The target is an Hpt domain-containing protein from Thiomicrospira.

Target sequence, which may be one domain of the protein: MSQPLNFKTLTHLKSVIGDSLAPILRTYLEITPPLVKELEAAIKQANAAEIKRHAHTLKGSSANIGAIDLPSLCLEMEGLARNGDVKKAEALYLKVNQAYRELETAIEQYLTTQPN

Starting minibinder, 68 residues: MTEKEILKEVKEEVIKYVEEHRGEDKQKIVEDALKLAEKFLKDNGFTDSSFMKRAKFKLFFIILEKLQ

Structure prediction before any mutation:
């Protein structure tokens, strides 16, 4: 079962920052697609250090907003990069990209239910 | 100064702000710490919109972690 987003995390964030949550989620949606593209480019260039760096950043930013599947896949990507296994990282990227798209959809749907 | 170096400095400033204001309203602390961060970055010549958004996103969660 796909689990893109933990809504308990979003409920907690909402309780702390109120109306500021929606702008933070919109910022995530703005800053993250270029990062996913940079990860893909690093994989195509067989640049293990850049794969690890981008996967680490994507893992952290996504976990912060309550993503579930995407951070787990990014953790696996970091491990593959650390071991120099760029071919497996290339195959894993398909799942990373799909998990990001599912997360993106879940965030957009969440935002339609929020007042602002 | 590089983006990495200024991020390290502004992180230290926002952490200091959070600790000095601990116990005040959490939403206000977050808002004010981010305003301080934005001013700090601009005062040091870091005004690029993309960088500002990435920096504030990262700093927001650093602030929340310190408020735990």
């Amino acid at each position: 079962m796909s689990q893109p987003l933990n809504f308990k995390t979003l409920t907690h964030l909402k309780s702390v920052i109120g109306d500021s949550l929606a702008p933070i989620l919109r910022t995530y949606l703005e800053i993250t697609p270029p990062l996913v593209k940079e990860l893909e480019a690093a994989i195509k260039q067989a640049n293990a250090a850049e794969i690890k760096r981008h996967a680490h950043t994507l893992k952290g930013s996504s976990a912060n907003i309550g993503a579930i599947d995407l951070p787990s896949l990014c953790l696996e990507m970091e491990g593959l990069a650390r071991n120099g296994d760029v071919k497996k990282a290339e195959a894993l990227y398909l799942k990373v990209n799909q998990a990001y798209r599912e997360l993106e959809t879940a965030i957009e749907q969440y935002l339609t239910t929020q007042p602002n | 100064m590089t983006e990495k170096e200024i991020l390290k400095e502004v992180k230290e400033e926002v952490i200091k702000y959070v600790e000095e204001h601990r116990g005040e309203d959490k939403q206000k602390i977050v808002e004010d710490a981010l305003k301080l961060a934005e001013k700090f970055l601009k005062d040091n010549g870091f005004t690029d919109s993309s960088f500002m958004k990435r920096a504030k996103f990262k700093l927001f969660f650093i602030i929340l972690e310190k408020l735990q």

All structures here are modeled, so every effect on binding is a prediction rather than a measurement.

## Design 1: Positions 27, 57, 61 and 64

The first design combines Gln27→Arg in binder helix 2 with Phe57→Tyr, Phe61→His and Leu64→Ile in helix 3. In the starting binder, the initial baseline, Phe57 sits among target Ile24, Thr27, Tyr28, Ile31, Ser61 and Ile65, and Phe61 meets target Leu13, Ile24, Asn64 and Ile65. Gln27 and Leu64 only graze the target.

The combination is expected to reduce affinity sharply. Tyr57 keeps the old contacts and hydrogen-bonds to the backbone of target Ser61, Arg27 meets target Ile17, and Ile64 meets target Leu13 and Val16. His61, however, retains only target Asn64. Lost hydrophobic packing there is a plausible cause, though no substitution is tested alone.

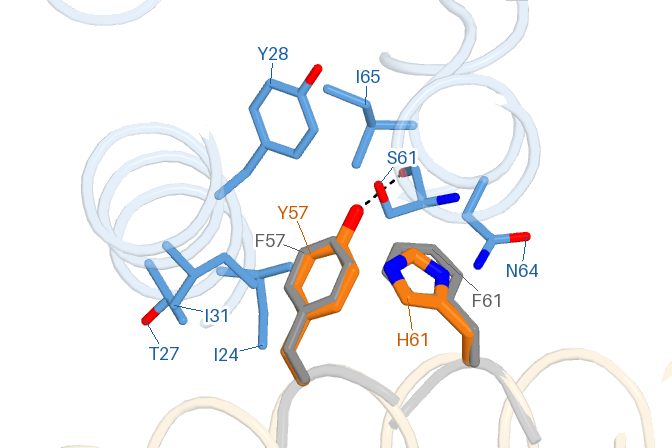
Binder Phe57→Tyr and Phe61→His, with old side chains gray, new ones orange, and target residues, including Ile24, Tyr28 and Asn64, blue. The close-ups each come from a single predicted structure, whose polar contacts are dashed; the text goes by what most predictions agree on, which may be fewer bonds.

## Design 2: A hydroxyl at position 60

Phe60→Tyr adds a hydroxyl to a helix 3 ring that rests on target Ile17 and Ile24. This is expected to reduce affinity. Tyr60 keeps both partners, and binder Leu64 gains contact with target Ile17, so lost packing is not the explanation. A polar group may be costly to desolvate beside these isoleucines.

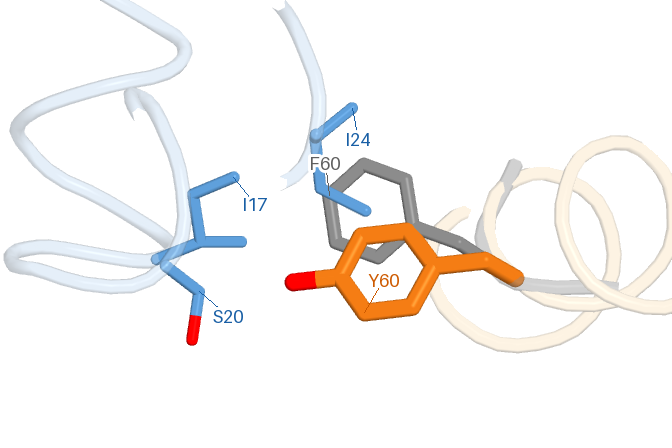
Binder Phe60→Tyr with target Ile17, Ser20 and Ile24.

## Design 3: A loop position

Arg22→Lys alters a binder loop residue with no lasting contact with the target. Predicted affinity is essentially unchanged, and the substitution is not kept. Lys22 also stays off the interface and preserves the charge, which probably explains the tolerance.

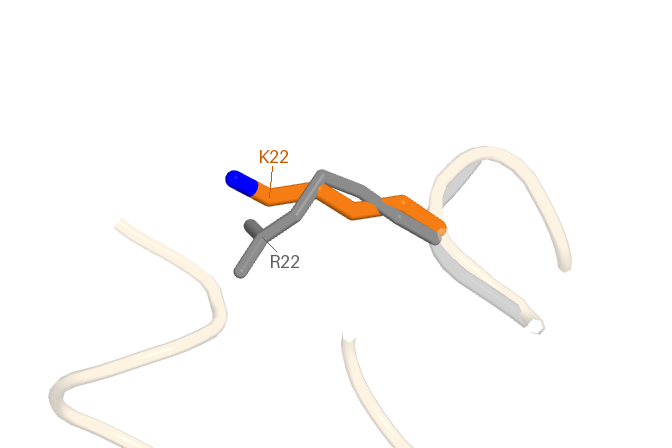
Binder Arg22→Lys, with no target residue near enough to draw.

## Design 4: Four hydrophobic exchanges

Ile15→Val in helix 1 accompanies Met52→Ile, Leu59→Met and Phe60→Val in helix 3. Of the original residues, only Phe60 engages the target, at Ile17 and Ile24.

Affinity is expected to stay about level, and the baseline stands. Val60 touches only target Ile24, binder Lys26 settles against target Val16, and the other new residues make no steady contact. A large ring thus appears dispensable at position 60.

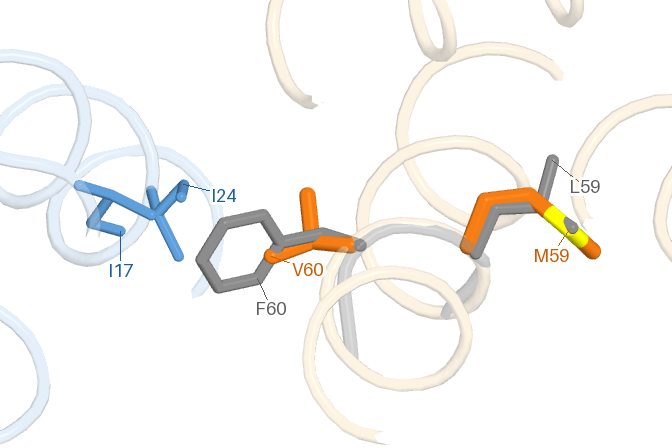
Binder Phe60→Val and Leu59→Met with target Ile17 and Ile24.

## Design 5: Positions 26, 53, 60 and 64

The substitutions are Lys26→Pro, Lys53→Ala, Phe60→Asp and Leu64→Phe. In the baseline, Lys53 forms a salt bridge with target Glu30, Phe60 covers target Ile17 and Ile24, and Lys26 and Leu64 skim the area around target Val16.

A large reduction in affinity is expected. The binder cannot be placed reliably, so its new contacts are unknown. Proline could disturb helix 2, alanine cannot form the salt bridge, and aspartate would bring charge to a hydrophobic patch, but their effects cannot be separated.

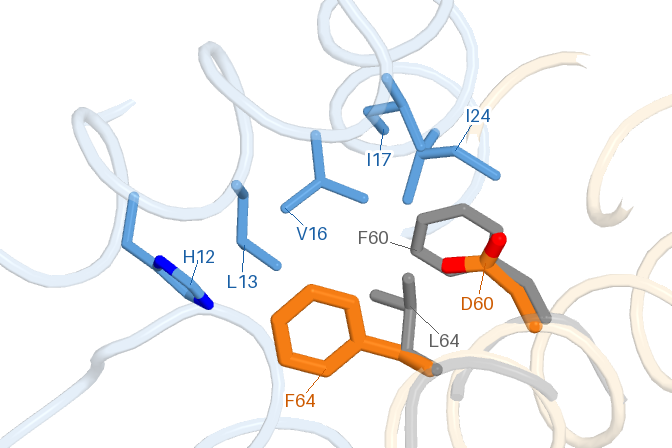
Binder Phe60→Asp and Leu64→Phe, laid onto the baseline pose, with target Leu13, Val16, Ile17 and Ile24.

## Design 6: Methionine at position 57

Phe57→Met replaces the binder ring lodged among target Ile24, Thr27, Tyr28, Ile31, Ser61 and Ile65. This single substitution is expected to reduce affinity greatly. Met57 no longer reaches target Ser61 or Ile65, although it keeps the other partners. Hydrophobicity alone seems insufficient here: a slender, flexible chain probably fills the site less well than a broad, rigid ring.

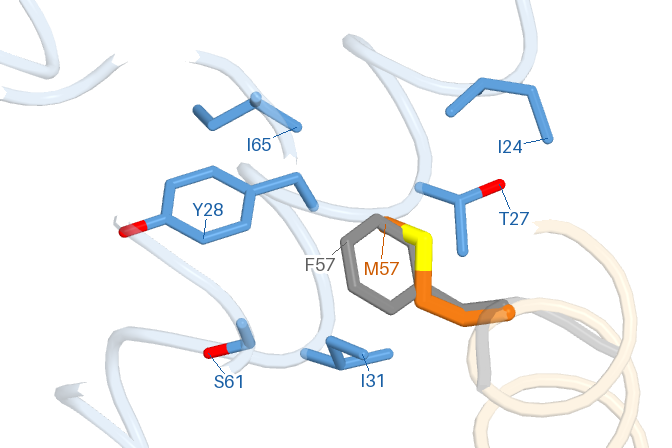
Binder Phe57→Met with target Ile24, Thr27, Tyr28, Ile31, Ser61 and Ile65.

## Design 7: Positions 27 and 54

Gln27→Ile is paired with Arg54→Trp. Binder Gln27 brushes target Val16, Ile17 and Ser20, while Arg54, in helix 3, lies against target Ile31.

The pair is expected to reduce affinity. Ile27 contacts target Ile17, and Trp54 meets target Thr57 instead of Ile31. The bulky indole may fit poorly where arginine lay, or position 27 may prefer a polar residue.

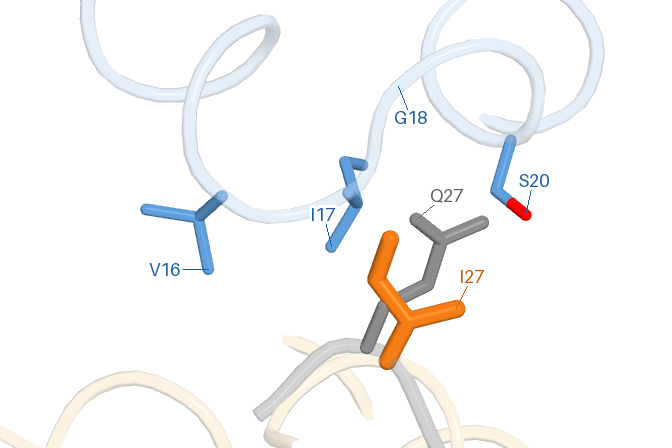
Binder Gln27→Ile with target Val16, Ile17, Gly18 and Ser20.

## Design 8: Positions 49 and 60

Ser49→Tyr and Phe60→Val both fall in binder helix 3. Ser49 has no regular partner on the target, whereas Phe60 touches target Ile17 and Ile24.

Together they are expected to enhance affinity, and this design becomes the baseline. Tyr49 lies against target Glu30 and hydrogen-bonds to it, while Val60 keeps target Ile24. Binder Lys53 and Leu64 gain packing with target Thr27 and Ile17, respectively. Since Val60 was part of a neutral set in design 4, Tyr49 is a plausible contributor, although the smaller valine may also help the helix settle.

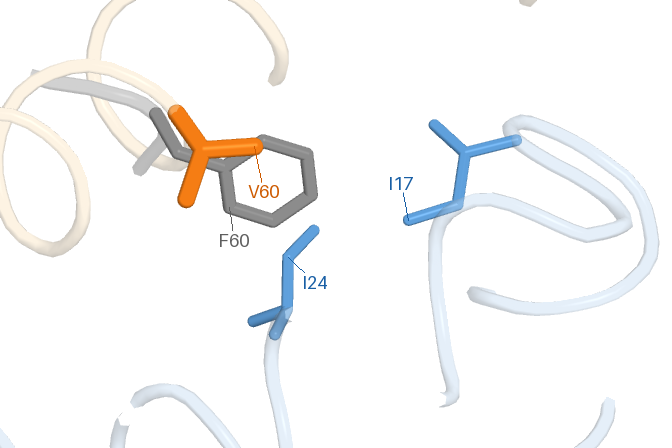
Binder Phe60→Val with target Ile17 and Ile24.

## Design 9: Positions 31, 53, 54 and 64

This design introduces Glu31→His, Lys53→Glu, Arg54→Met and Leu64→Ile. In the baseline, Glu31 hydrogen-bonds to target Ser20, and Lys53 both engages target Thr27 and pairs with target Glu30. Arg54 and Leu64 touch target Ile31 and Ile17, respectively.

The expected result is reduced affinity. His31 loses its hydrogen bond, and Glu53, though still hydrogen-bonded to target Thr27, puts negative charge near target Glu30. Met54 and Ile64 preserve the old packing, and Ile64 gains target Val16 as binder Lys26 loses it. Repulsion and lost polar contacts are the likeliest causes.

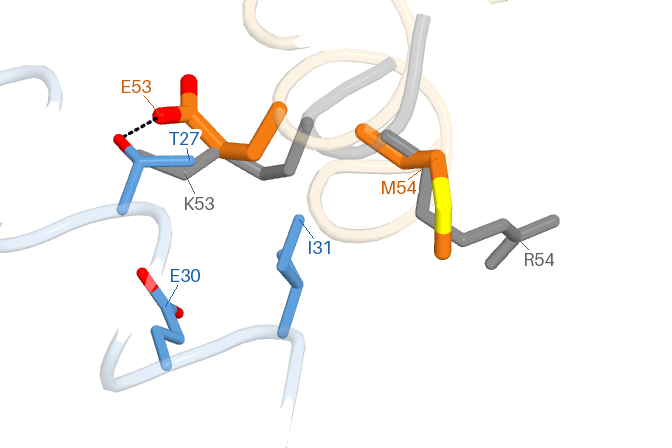
Binder Lys53→Glu and Arg54→Met with target Thr27, Glu30 and Ile31.

## Design 10: Neighbors in helix 2

Lys26→Arg and Gln27→Leu change binder residues that now rest on target Val16 and Ile17, respectively. They are expected to reduce affinity. Arg26 scarcely reaches target Val16, which binder Leu64 picks up, and Leu27 stays on target Ile17. These small shifts do not clearly explain the loss.

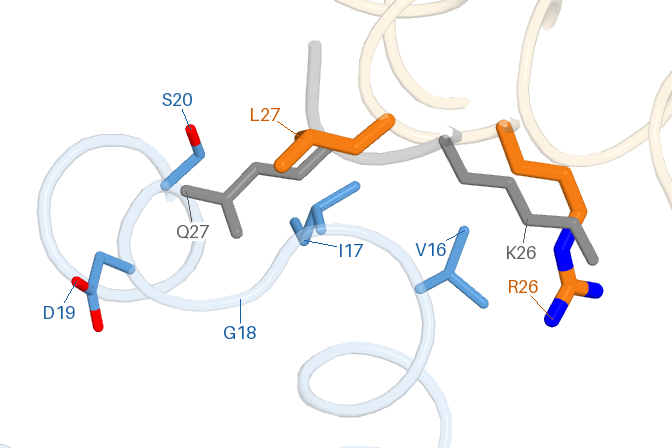
Binder Gln27→Leu and Lys26→Arg with target Val16 through Ser20.

## Design 11: Phenylalanine at position 64

Leu64→Phe enlarges a residue near the end of binder helix 3 that leans on target Ile17. The substitution is expected to enhance affinity and is carried forward.

Phe64 spans target His12, Leu13, Val16 and Ile17. Binder Leu67 takes over from Lys26 against target Val16, and binder Gln68 hydrogen-bonds to target His12. The ring probably covers this largely hydrophobic surface more fully than leucine, suggesting that the loss in design 5 arose from the accompanying substitutions.

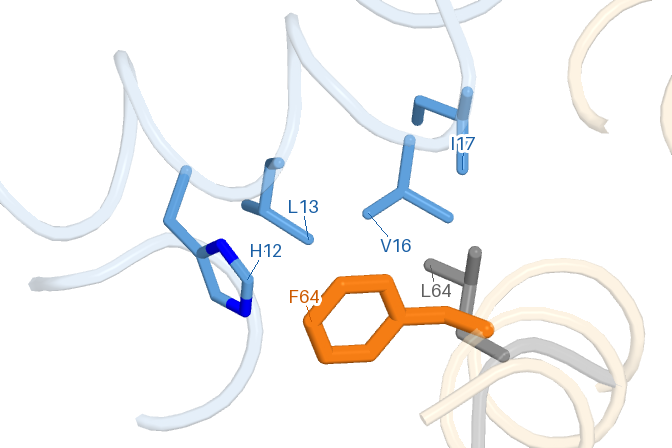
Binder Leu64→Phe with target His12, Leu13, Val16 and Ile17.

## Design 12: Aspartate at position 64

Phe64→Asp puts a short acidic side chain in place of the ring covering target His12, Leu13, Val16 and Ile17. A steep fall in affinity is predicted. Asp64 makes only a hydrogen bond to target His12, and binder Leu67 and Gln68 lose their contacts. That bond apparently cannot repay the loss of buried nonpolar surface.

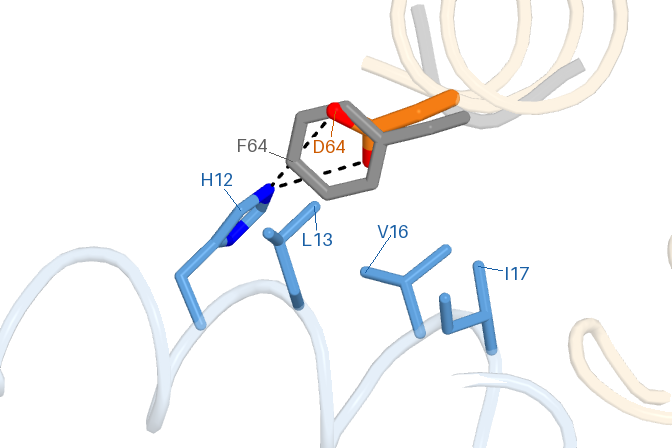
Binder Phe64→Asp with target His12, Leu13, Val16 and Ile17.

## Design 13: Threonine at position 30

Val30→Thr modifies a helix 2 residue that touches target Ile17. No appreciable change in affinity is expected, and the baseline is retained. Thr30 makes the same contact, probably because it shares valine's size and branched shape.

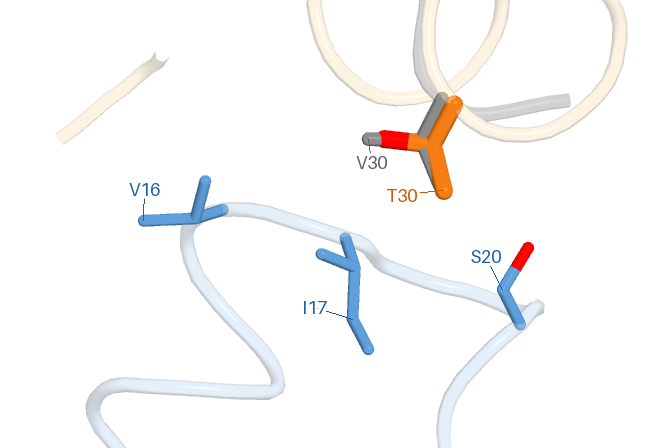
Binder Val30→Thr with target Val16, Ile17 and Ser20.

## Design 14: Positions 26, 27, 57 and 67

Here Lys26→Arg, Gln27→Glu, Phe57→Leu and Leu67→Ala are combined. Binder Leu67 and, marginally, Lys26 touch target Val16, Gln27 lies on target Gly18, and Phe57 fills the site around target Tyr28.

The set is expected to reduce affinity severely. No dependable bound arrangement emerges from which to read contacts. Removing the Phe57 ring is a reasonable suspect given design 6, but the other substitutions may contribute.

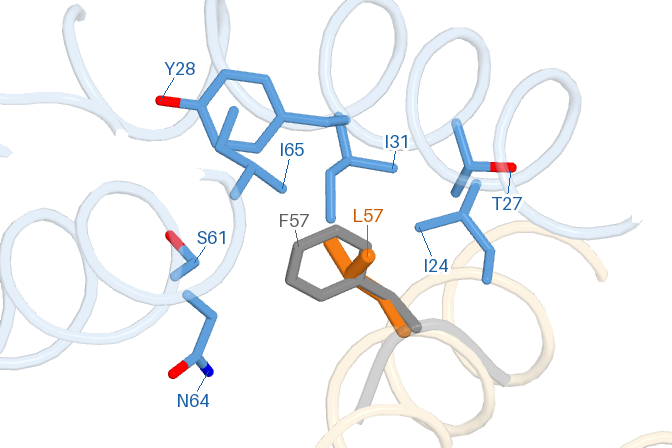
Binder Phe57→Leu with target residues including Ile24, Tyr28, Ile31 and Ile65.

## Design 15: Positions 9, 52, 60 and 64

Glu9→Leu and Met52→Ile, both off the interface, join Val60→Phe and Phe64→Tyr. Binder Val60 contacts target Ile24, and Phe64 covers target His12, Leu13, Val16 and Ile17.

Reduced affinity is expected. Phe60 reaches target Leu13, Ile17 and Ile24, while Tyr64 hydrogen-bonds to target His12 but leaves Ile17. Binder Gln27 and Leu67 lose their packing, although Lys26 regains target Val16. Two large rings one helical turn apart may compete for the same surface.

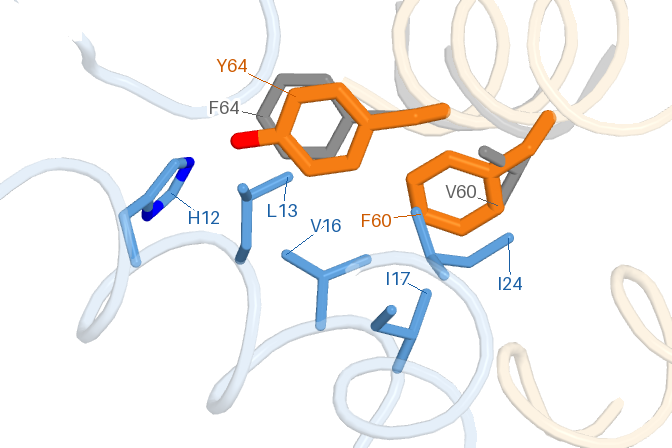
Binder Phe64→Tyr and Val60→Phe with target His12, Leu13, Val16, Ile17 and Ile24.

## Design 16: Positions 49, 59, 62 and 64

Phe64→Tyr now appears with Tyr49→Arg, Leu59→Met and Ile62→Val. In the baseline, Phe64 covers the patch around target Leu13, Tyr49 engages target Glu30, and the other two have no stable target partner.

Predicted affinity holds roughly steady, leaving the baseline in place. Tyr64 keeps all of phenylalanine's partners and hydrogen-bonds to target His12. Arg49 loses target Glu30, toward which binder Lys53 shifts its packing from target Thr27. Tyrosine therefore seems acceptable at position 64 beside Val60, and the Tyr49 contact is either dispensable or compensated here.

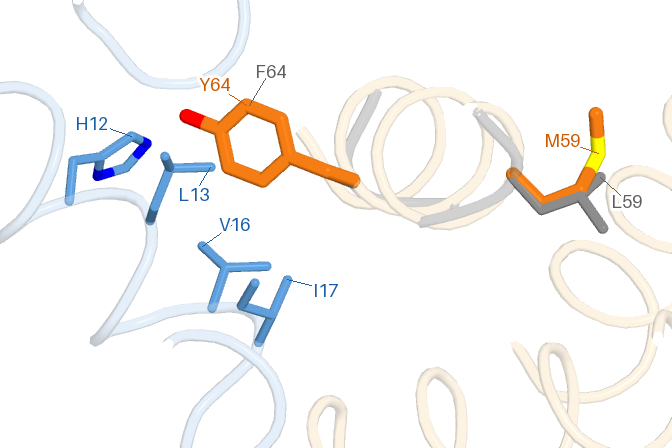
Binder Phe64→Tyr and Leu59→Met with target His12, Leu13, Val16 and Ile17.

## Design 17: Positions 35 and 50

Lys35→Glu in helix 2 and Ser50→Leu in helix 3 replace residues without persistent target contacts. The pair is expected to leave affinity much as it is, and neither is adopted. Glu35 remains unengaged, while Leu50 reaches target Ile31. That contact may add little because binder Arg54 and Phe57 already cover the same residue.

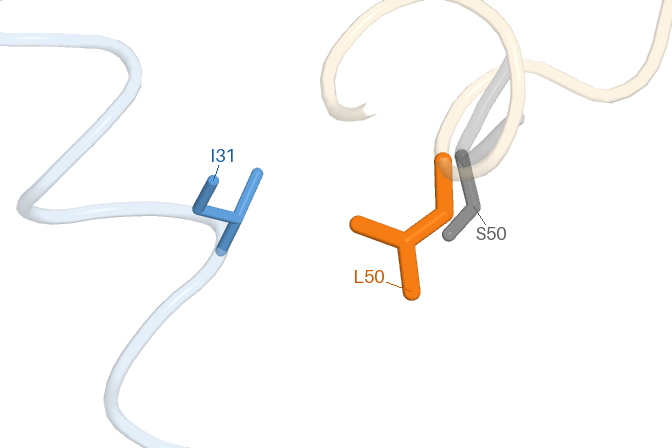
Binder Ser50→Leu with target Ile31.

## Design 18: Positions 12, 22, 30 and 56

This design makes Glu12→Lys, Arg22→Leu, Val30→Thr and Lys56→Gln. Binder Glu12, in helix 1, and Arg22 lie off the interface, Val30 touches target Ile17, and Lys56 just reaches target Ile24.

The combination is expected to enhance affinity, and all four enter the baseline. Contacts at the substituted positions are unchanged. Elsewhere, binder Lys26 regains target Val16, Gln27 hydrogen-bonds to the backbone of target Asp19, and Lys53 loses its salt bridge to target Glu30. The contacts offer no clear explanation. Val30→Thr alone was neutral, so the benefit may be an indirect effect involving the others.

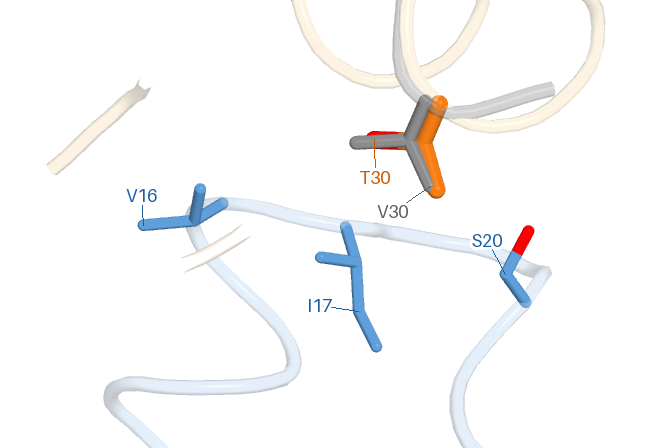
Binder Val30→Thr with target Val16, Ile17 and Ser20.

## Design 19: Positions 27 and 64

Gln27→Tyr is combined with Phe64→Met. Binder Gln27 lies along the target loop at Gly18 and Asp19, hydrogen-bonding to the latter, and Phe64 covers target His12, Leu13, Val16 and Ile17.

These substitutions are expected to reduce affinity substantially. Tyr27 contacts target Val16, Ile17 and Gly18 but lacks the hydrogen bonds, Met64 misses target His12, and binder Lys26 leaves target Val16. Binder Glu31 no longer sits near the like charge of target Asp19, but the lost hydrogen bonds and aromatic packing probably outweigh that relief.

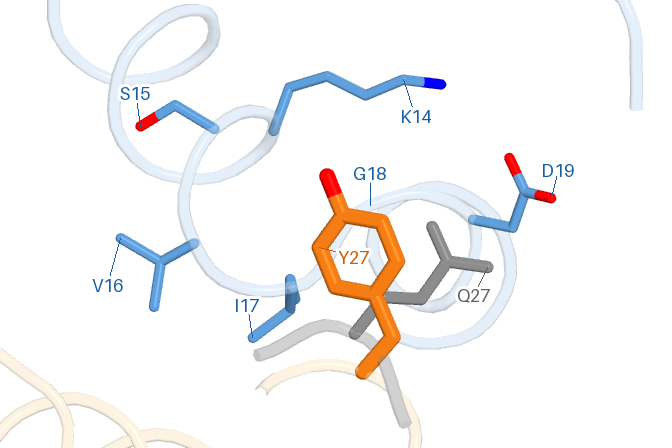
Binder Gln27→Tyr with target Lys14 through Asp19.

## What the predictions favor

Design 18 is the best overall, with predicted affinity far above that of the starting binder. It carries Glu12→Lys, Arg22→Leu, Val30→Thr, Ser49→Tyr, Lys56→Gln, Phe60→Val and Leu64→Phe, and its interface is modeled with confidence.

Final sequence: MTEKEILKEVKKEVIKYVEEHLGEDKQKITEDALKLAEKFLKDNGFTDYSFMKRAQFKLVFIIFEKLQ

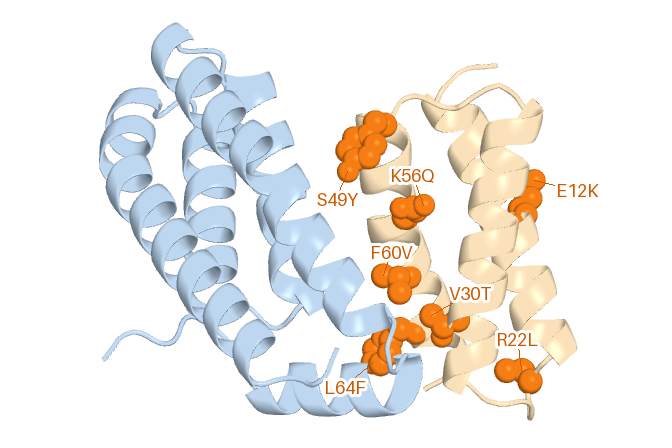
The final complex, with the target pale blue, the binder pale orange, and side chains that differ from the start as orange spheres.

The predictions favor a row of aromatic side chains on binder helix 3, laid across the target's hydrophobic helical surface. Phe57 fills the site around target Tyr28 and Ile65, Phe61 bridges target Leu13, Ile24 and Ile65, and Phe64 covers target His12, Leu13, Val16 and Ile17. Single substitutions support the rings at 57 and 64, whereas the evidence at 61 comes from a combined design. Between them, a small hydrophobic residue such as valine suffices at binder position 60.

Around this core, the favored design has polar contacts: glutamine at binder position 27 for target Asp19, and tyrosine at 49 for target Glu30, although the latter appears replaceable. Every design replacing Gln27 has lower predicted affinity, but each also carries other substitutions.

The predictions disfavor methionine at binder position 57, tyrosine at 60 and aspartate at 64. Less directly, they argue against histidine at 61, large rings at both 60 and 64, and an acidic residue at 53 facing target Glu30. In these models, a new hydrogen bond does not make up for losing the core's aromatic packing.